Side-chain replacements in a nanobody against a Cryptosporangium DUF6314 protein

The nanobody covers a surface of the DUF6314 domain-containing protein from Cryptosporangium that is built mostly of β-strands. Aliphatic and aromatic side chains lie there among charged and polar ones, and part of the backbone is open to hydrogen bonding.

Target sequence: MNPYDLVGEWELARRVVDQATGVHGRVSGDLRVSAETEGLVFAESGVLLWEGHRLPVSRVSRLRSVDGEWWMLFEDGRPFHPWRPGVPVVHPCGADTYDGLVDVDQDGRRMRTLWDVHGPAKSQRLITRFTRRGGFRQIG

Starting nanobody: EVQLVESGGGLVQPGRSLTLSCAASGSTSSIYSMGWYRQAPGKQRELVAAIAGDKTDYADSVKGRFTISRDNAKNSIYLQMNSLRPEDTALYYCAAIFAAIMISYWGQGTQVTVSS

A model of the two together, with the target as the first chain:
């Protein structure tokens, strides 16, 4: 699947579970994927419901080809993980380990990510679903 | 790691203004949301204002009087508090939430006291 097929507008729904405390958070919002010269920009914007609070949230990530392999990067360009839909990936961060999986449906209308975060003081699970807005259809 | 340092609290008369500042340092590019919370004696901590990108949100009790803003070059957020009332008296906390793991970081707080 060509990453450029992801360009468009997506509805975002995320659940965050802190497995040590049982505290839940939810994000609802939008993801805009746009093309730039060297890859894609993923611009996330929404509202987090967490511990009784409603908070605006936003994040920018970049998907870039590095030496023939696609990588998801943080906004500042630091590597997050290789882009390998269907294949587990790992991001070490200090004493913590992030185990991730990205899934893209064959028709290109839904994406899901799963992140499990494990460390000496934390255990969290993040489940995110993206659904195409409007009538985009993957051709070919 | 993110550290948050608040400043700008103090004692002011009703009707006056005060600006709170919160400087963030460390790995700030991962911040998902930032905001101000407050806790008055005997009450639970409550959200006052939050900012992410171009979006802001406010507690109903401060809408029209308080403005949150961000200076990306200084990694700082500000809370402009106008038309202060005695019920705004509280310890004000800066907080940050990270998108990937939803960790909250808190400052130690800055006291705001509004009295005649």
């Amino acid at each position: 699947m060509n990453p450029y097929d992801l360009v468009g507008e997506w509805e975002l729904a995320r659940r965050v579970v802190d497995q040590a405390t049982g505290v839940h958070g939810r994000v609802s919002g939008d993801l805009r994927v746009s093309a730039e010269t060297e890859g894609l920009v993923f611009a996330e914007s929404g509202v987090l419901l967490w511990e009784g609070h409603r908070l605006p949230v936003s994040r920018v990530s970049r998907l870039r080809s590095v030496d023939g392999e696609w990588w998801m990067l943080f906004e500042d360009g630091r590597p997050f993980h290789p882009w390998r839909p269907g294949v587990p990936v790992v991001h070490p961060c200090g004493a913590d380990t992030y185990d991730g999986l990205v899934d893209v449906d064959q028709d290109g209308r839904r994406m899901r990510t799963l992140w499990d975060v494990h460390g000496p003081a934390k255990s969290q699970r993040l489940i995110t679903r993206f659904t195409r807005r409007g009538g985009f259809r993957q051709i070919g | 790691e993110v550290q948050l340092v608040e400043s700008g609290g103090g004692l002011v008369q009703p009707g006056r203004s005060l600006t709170l500042s919160c400087a963030a340092s460390g790995s700030t590019s991962s911040i998902y949301s930032m905001g101000w919370y407050r806790q008055a004696p005997g009450k639970q901590r409550e959200l006052v204002a939050a900012i992410a990108g171009d979006k802001t949100d406010y507690a109903d009790s401060v809408k029209g009087r308080f403005t949150i803003s961000r200076d990306n070059a200084k990694n700082s957020i500000y809370l402009q508090m106008n038309s202060l009332r005695p019920e705004d008296t509280a310890l004000y906390y800066c907080a940050a939430i990270f998108a990937a793991i939803m960790i909250s970081y808190w400052g130690q707080g800055t006291q705001v006291t509004v009295s005649s």

All structures and changes in binding described here are computed, and none has been measured. Residues are numbered sequentially along each chain, without an antibody numbering scheme. Each step makes replacements in the parent, the best nanobody up to that point, and is compared with it.

1. Ala50Glu is predicted to impair binding severely. In the parent, this CDR2 alanine rests against the target's Pro56, whereas the variant cannot be placed reliably. A long, charged side chain probably suits this close nonpolar contact poorly.

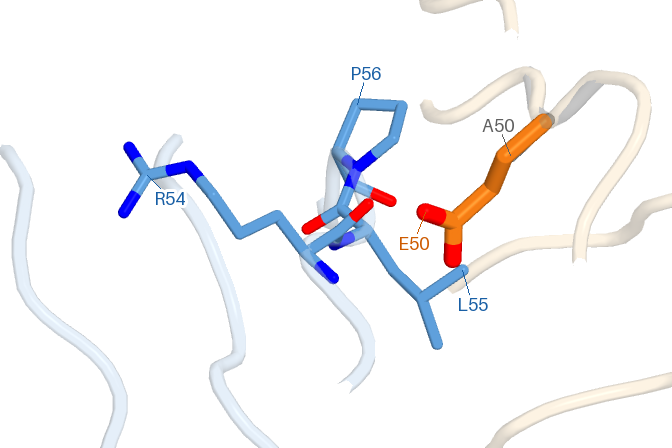
Ala50Glu laid onto the parent's pose near target Leu55 and Pro56, with the old side chain gray, the new one orange and target residues blue. These views use one predicted model apiece and draw its polar contacts as dashes; the text goes by what most predictions agree on, which may be fewer bonds.

2. With Tyr32Trp/Ala52Tyr/Ala99Asp, predicted binding is far weaker. The parent's Tyr32, in CDR1, hydrogen-bonds to target Arg14 and Glu44 and pairs its backbone with that of Ser58. Ala52 lies along target Pro56 to Ser58, and Ala99 meets target Arg59. The variant has no dependable pose, and the loss cannot be assigned to any one replacement.

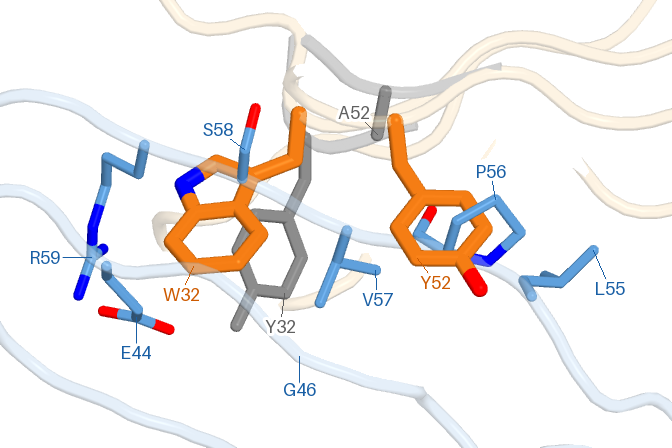
Tyr32Trp and Ala52Tyr laid onto the parent's pose beside target Glu44 and Pro56 to Arg59.

3. Tyr32Arg/Ala52Ser/Ile101His is computed to be highly unfavorable. Besides Tyr32 and Ala52, it alters Ile101 in CDR3, whose backbone hydrogen-bonds to target Gln124. The new contacts are uncertain. Arginine at 32 might be repelled by target Arg14 and Arg59, but its effect is not isolated.

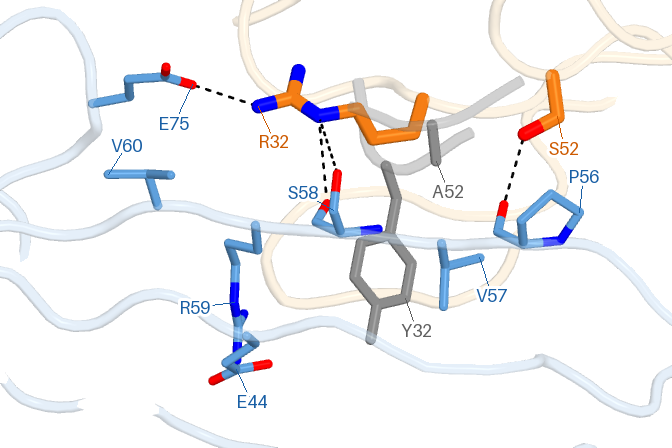
Tyr32Arg and Ala52Ser with target Glu44 and Pro56 to Arg59.

4. Ala99Phe is predicted to improve binding and is carried forward. Alanine reaches only target Arg59, while the ring also meets Arg14 and Leu126. An aromatic face can lie against both arginine and leucine, which plausibly outweighs a lost contact between binder Asp57 and target Pro56.

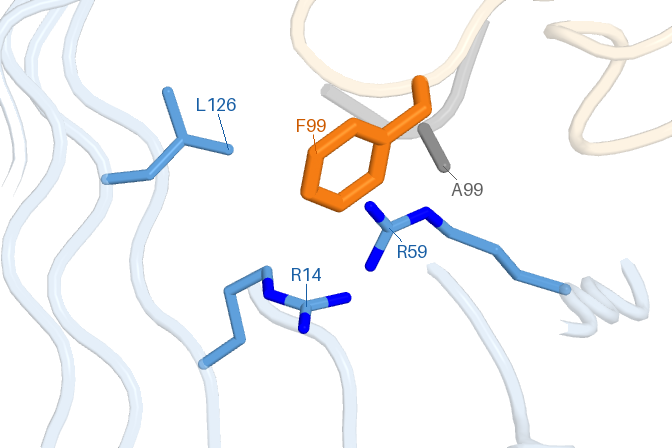
Ala99Phe among target Arg14, Arg59 and Leu126.

5. Phe99Arg makes predicted binding much weaker. No trustworthy pose emerges, but exchanging the ring for a positive charge beside target Arg14 and Arg59 would be expected to cause repulsion. Phe99 stays.

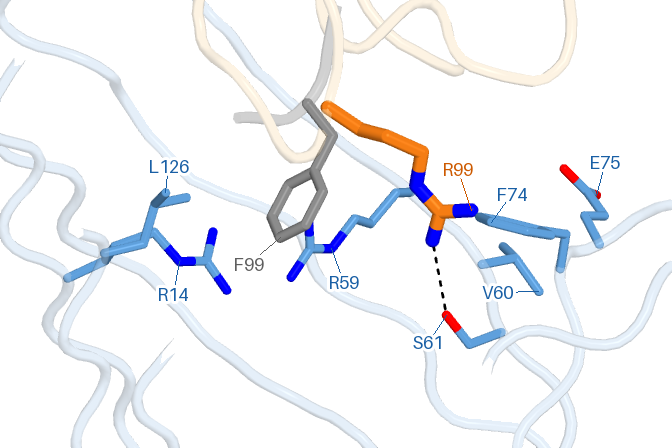
Phe99Arg with target Arg14, Arg59, Phe74 and Leu126.

6. Ile51Met leaves predicted binding essentially unchanged and is not kept. Either side chain only grazes target Pro56, so the interface seems indifferent to this exchange of nonpolar residues.

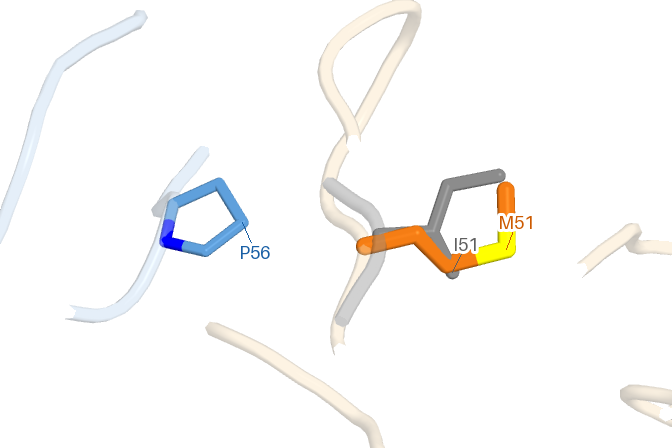
Ile51Met near target Pro56.

7. For Ala50Asn, the computed effect is strongly unfavorable. Asparagine keeps the contact with target Pro56, hydrogen-bonds to its backbone and reaches Leu55, but the nanobody shifts. Although other contacts form, binder Ser33 loses its bond to the target Pro56 backbone, and Phe99 leaves target Arg14. The larger residue apparently fits only by displacing its neighbors.

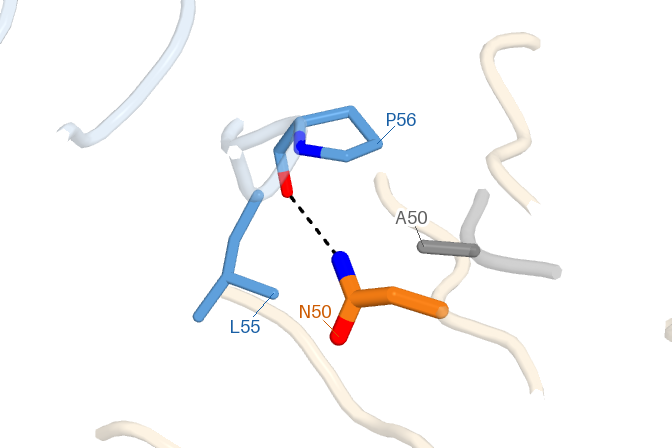
Ala50Asn against target Leu55 and Pro56.

8. Ser29Trp/Met34Arg/Phe98Ile gives stronger predicted binding and becomes the parent. Ser29 hydrogen-bonds to target Asp76; tryptophan gives up that bond and spreads over target Phe74 and the loop residues Asp76 and Arg78. Positions 34 and 98 make no persistent contact before or after. The indole is thus the visible change at the interface, though the other replacements could contribute by shaping the nanobody's loops.

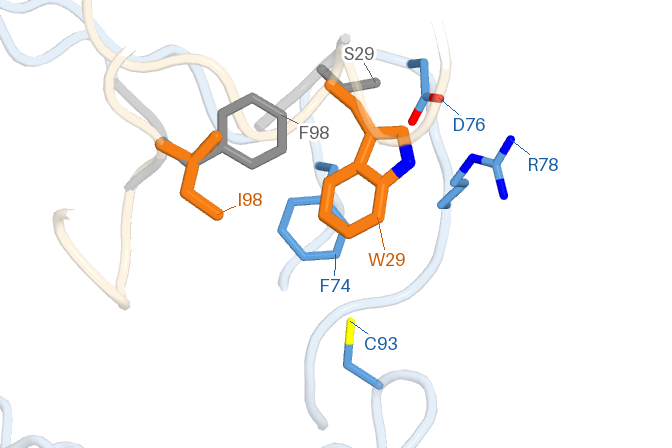
Ser29Trp and Phe98Ile with target Phe74, Asp76, Arg78 and Cys93.

9. Ser30Trp is computed to be favorable and is retained. The serine has no lasting partner, whereas tryptophan lies against target Phe74, Phe80, His91, Cys93 and Tyr98. Covering this largely aromatic patch probably explains the gain. In addition, binder Ile101 now touches target Val117, and the Met102 backbone bonds to target Gln124.

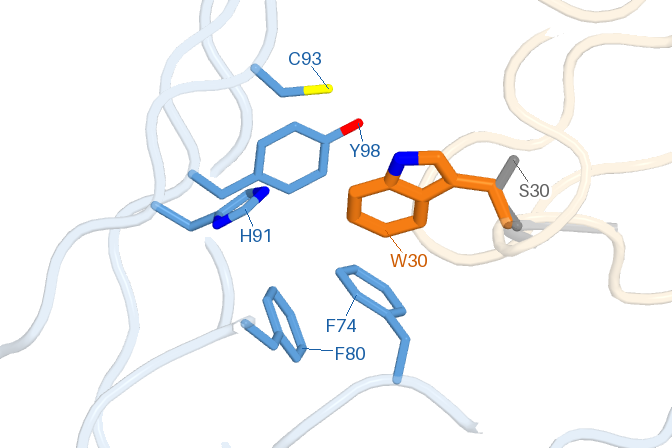
Ser30Trp among target Phe74, Phe80, His91, Cys93 and Tyr98.

10. With Phe99Leu, predicted binding is weaker. Leucine still meets target Arg59 and Leu126 but not Arg14, and the CDR3 contacts gained in step 9 disappear. Nonpolar character alone seems insufficient without the ring's reach and flat face.

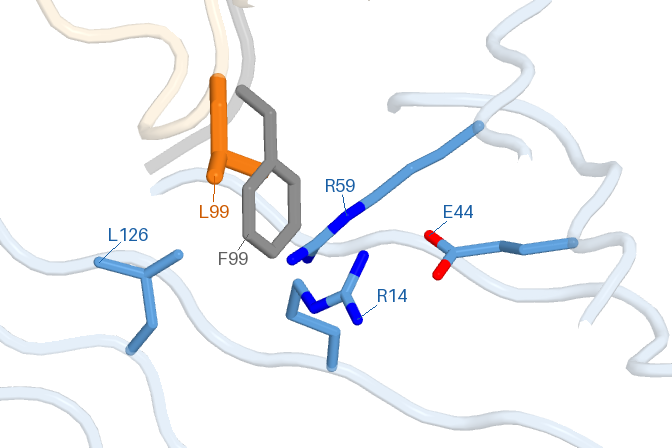
Phe99Leu with target Arg14, Glu44, Arg59 and Leu126.

11. Ala50Tyr is predicted to impair binding greatly. Tyrosine touches target Leu55 as well as Pro56, while binder Ile101 loses contact with target Gln124. These changes hardly explain so large an effect, but the glutamate, asparagine and tyrosine variants together suggest that position 50 has little room.

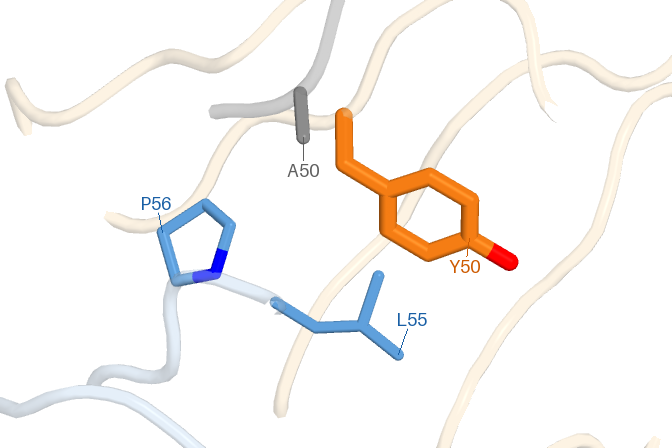
Ala50Tyr beside target Leu55 and Pro56.

12. Gly53Thr is computed to be unfavorable. Glycine merely brushes target Ser58, whereas threonine hydrogen-bonds to it through both backbone and side chain, and binder Asp54 gains a bond to target Ser45. The contacts do not account for the result; CDR2 may need a backbone conformation that glycine adopts more easily.

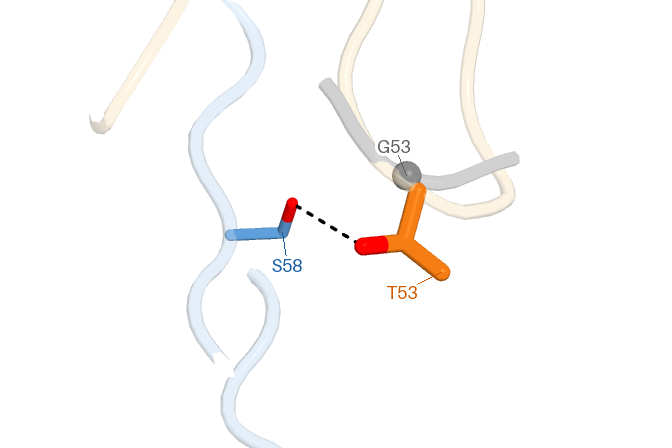
Gly53Thr next to target Ser58.

13. Phe99Arg, now made in the parent carrying Trp29 and Trp30, weakens predicted binding. Arginine contacts target Arg59 and Phe80 but lacks the ring's contacts with Arg14 and Leu126. Its charge sits close to that of target Arg59, supporting the repulsion inferred in step 5.

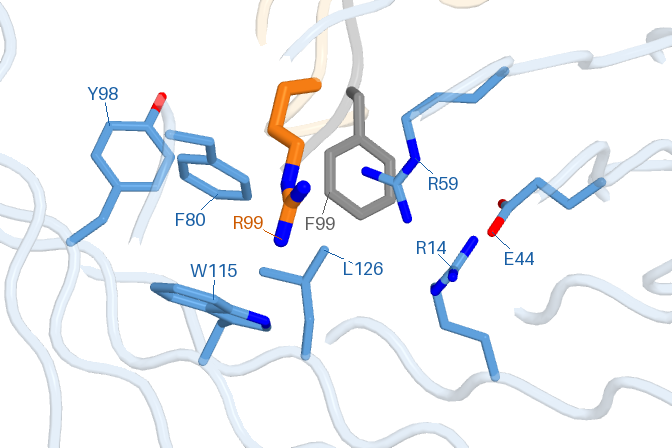
Phe99Arg among target Arg14, Arg59, Phe80 and Leu126.

14. Ile101Pro strengthens predicted binding and passes into the parent. Proline keeps the contacts with target Val117, Lys122 and Gln124 and adds Tyr98, to which the backbone of binder Ala100 now hydrogen-bonds. Its ring may hold CDR3 in a shape that fits these strands, offsetting Trp30's lost contacts with target His91 and Cys93.

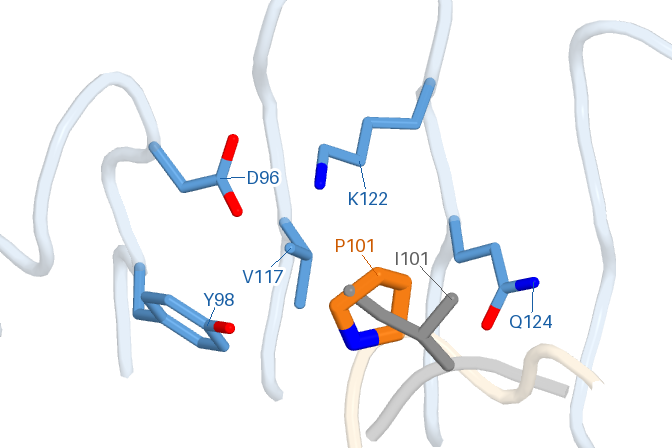
Ile101Pro with target Tyr98, Val117, Lys122 and Gln124.

15. Ala52Ser is computed to be about neutral, and alanine stays. Serine still rests on target Pro56 and Val57 and now hydrogen-bonds to Ser58, while binder Ser33 loses contact with target Val57. The new bonds may only repay the cost of removing water from the hydroxyl. This tolerance hints that the loss in step 3 comes from the other replacements, although the parent differs.

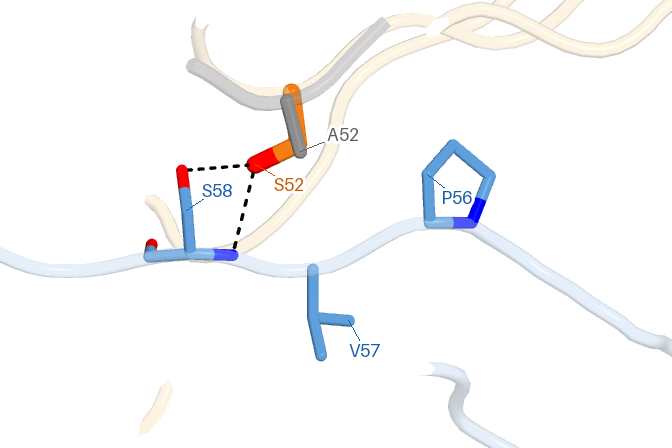
Ala52Ser along target Pro56, Val57 and Ser58.

16. After Ile31Tyr/Ile51Phe/Ala52His, predicted binding is far weaker. The parent's isoleucines scarcely reach the target, whereas Ala52 lies directly on its Pro56 to Ser58 stretch. Crowding by histidine is plausible, but the variant has no reliable pose and the replacements cannot be separated.

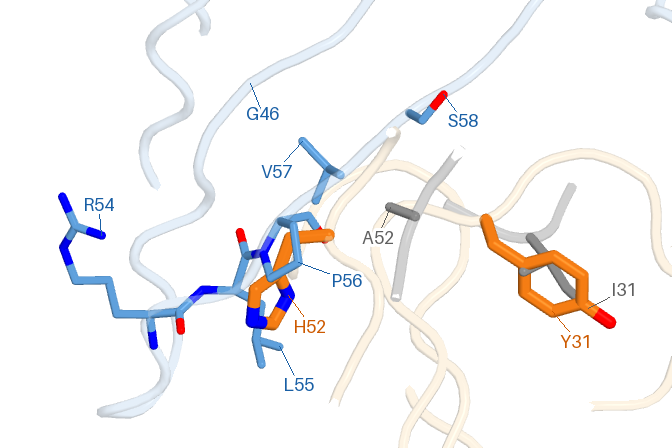
Ala52His and Ile31Tyr laid onto the parent's pose near target Arg54 to Ser58.

17. Ile31Gln is predicted to impair binding. Isoleucine skims target Ser58, glutamine skims Ser58 and Arg59, and binder Ser33 loses contact with target Val57. Such marginal differences leave the result unexplained.

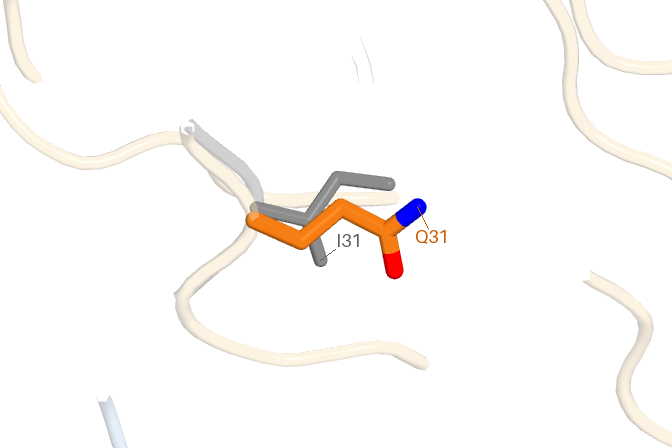
Ile31Gln, with no target residue close enough to be drawn.

The best design of the series is that of step 14. It carries Ser29Trp/Ser30Trp/Met34Arg/Phe98Ile/Ala99Phe/Ile101Pro, its interface is modelled with confidence, and its predicted binding is far stronger than that of the starting nanobody.

Final nanobody: EVQLVESGGGLVQPGRSLTLSCAASGSTWWIYSRGWYRQAPGKQRELVAAIAGDKTDYADSVKGRFTISRDNAKNSIYLQMNSLRPEDTALYYCAAIIFAPMISYWGQGTQVTVSS

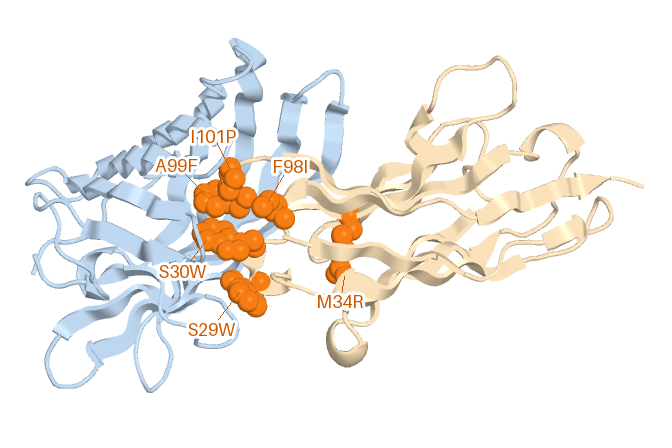
The whole final complex, with the target pale blue, the nanobody pale orange and side chains that differ from the start as orange spheres.

Against this target, the predictions favor aromatic side chains in CDR1 and CDR3. Trp30 covers target Phe74, Phe80 and Tyr98, and Phe99 lies against target Arg14, Arg59 and Leu126. Trp29 extends the coverage to target Arg78, though it is tested only in combination. Tyr32, never replaced alone, bonds to target Arg14 and pairs with the Ser58 backbone. Proline is preferred to isoleucine at 101, and the unvaried Ile97 and Met102 supply nonpolar contact with target Leu48 and Trp50.

Where CDR2 meets the target strand from Pro56 to Ser58, the predictions favor small residues: alanine at 50, alanine or serine at 52, and glycine at 53. They disfavor larger side chains at 50, threonine at 53, glutamine at 31, and leucine or arginine in place of the ring at 99. Extra hydrogen bonds along this strand bring no predicted gain, so a close fit appears to matter more there than added polar contacts.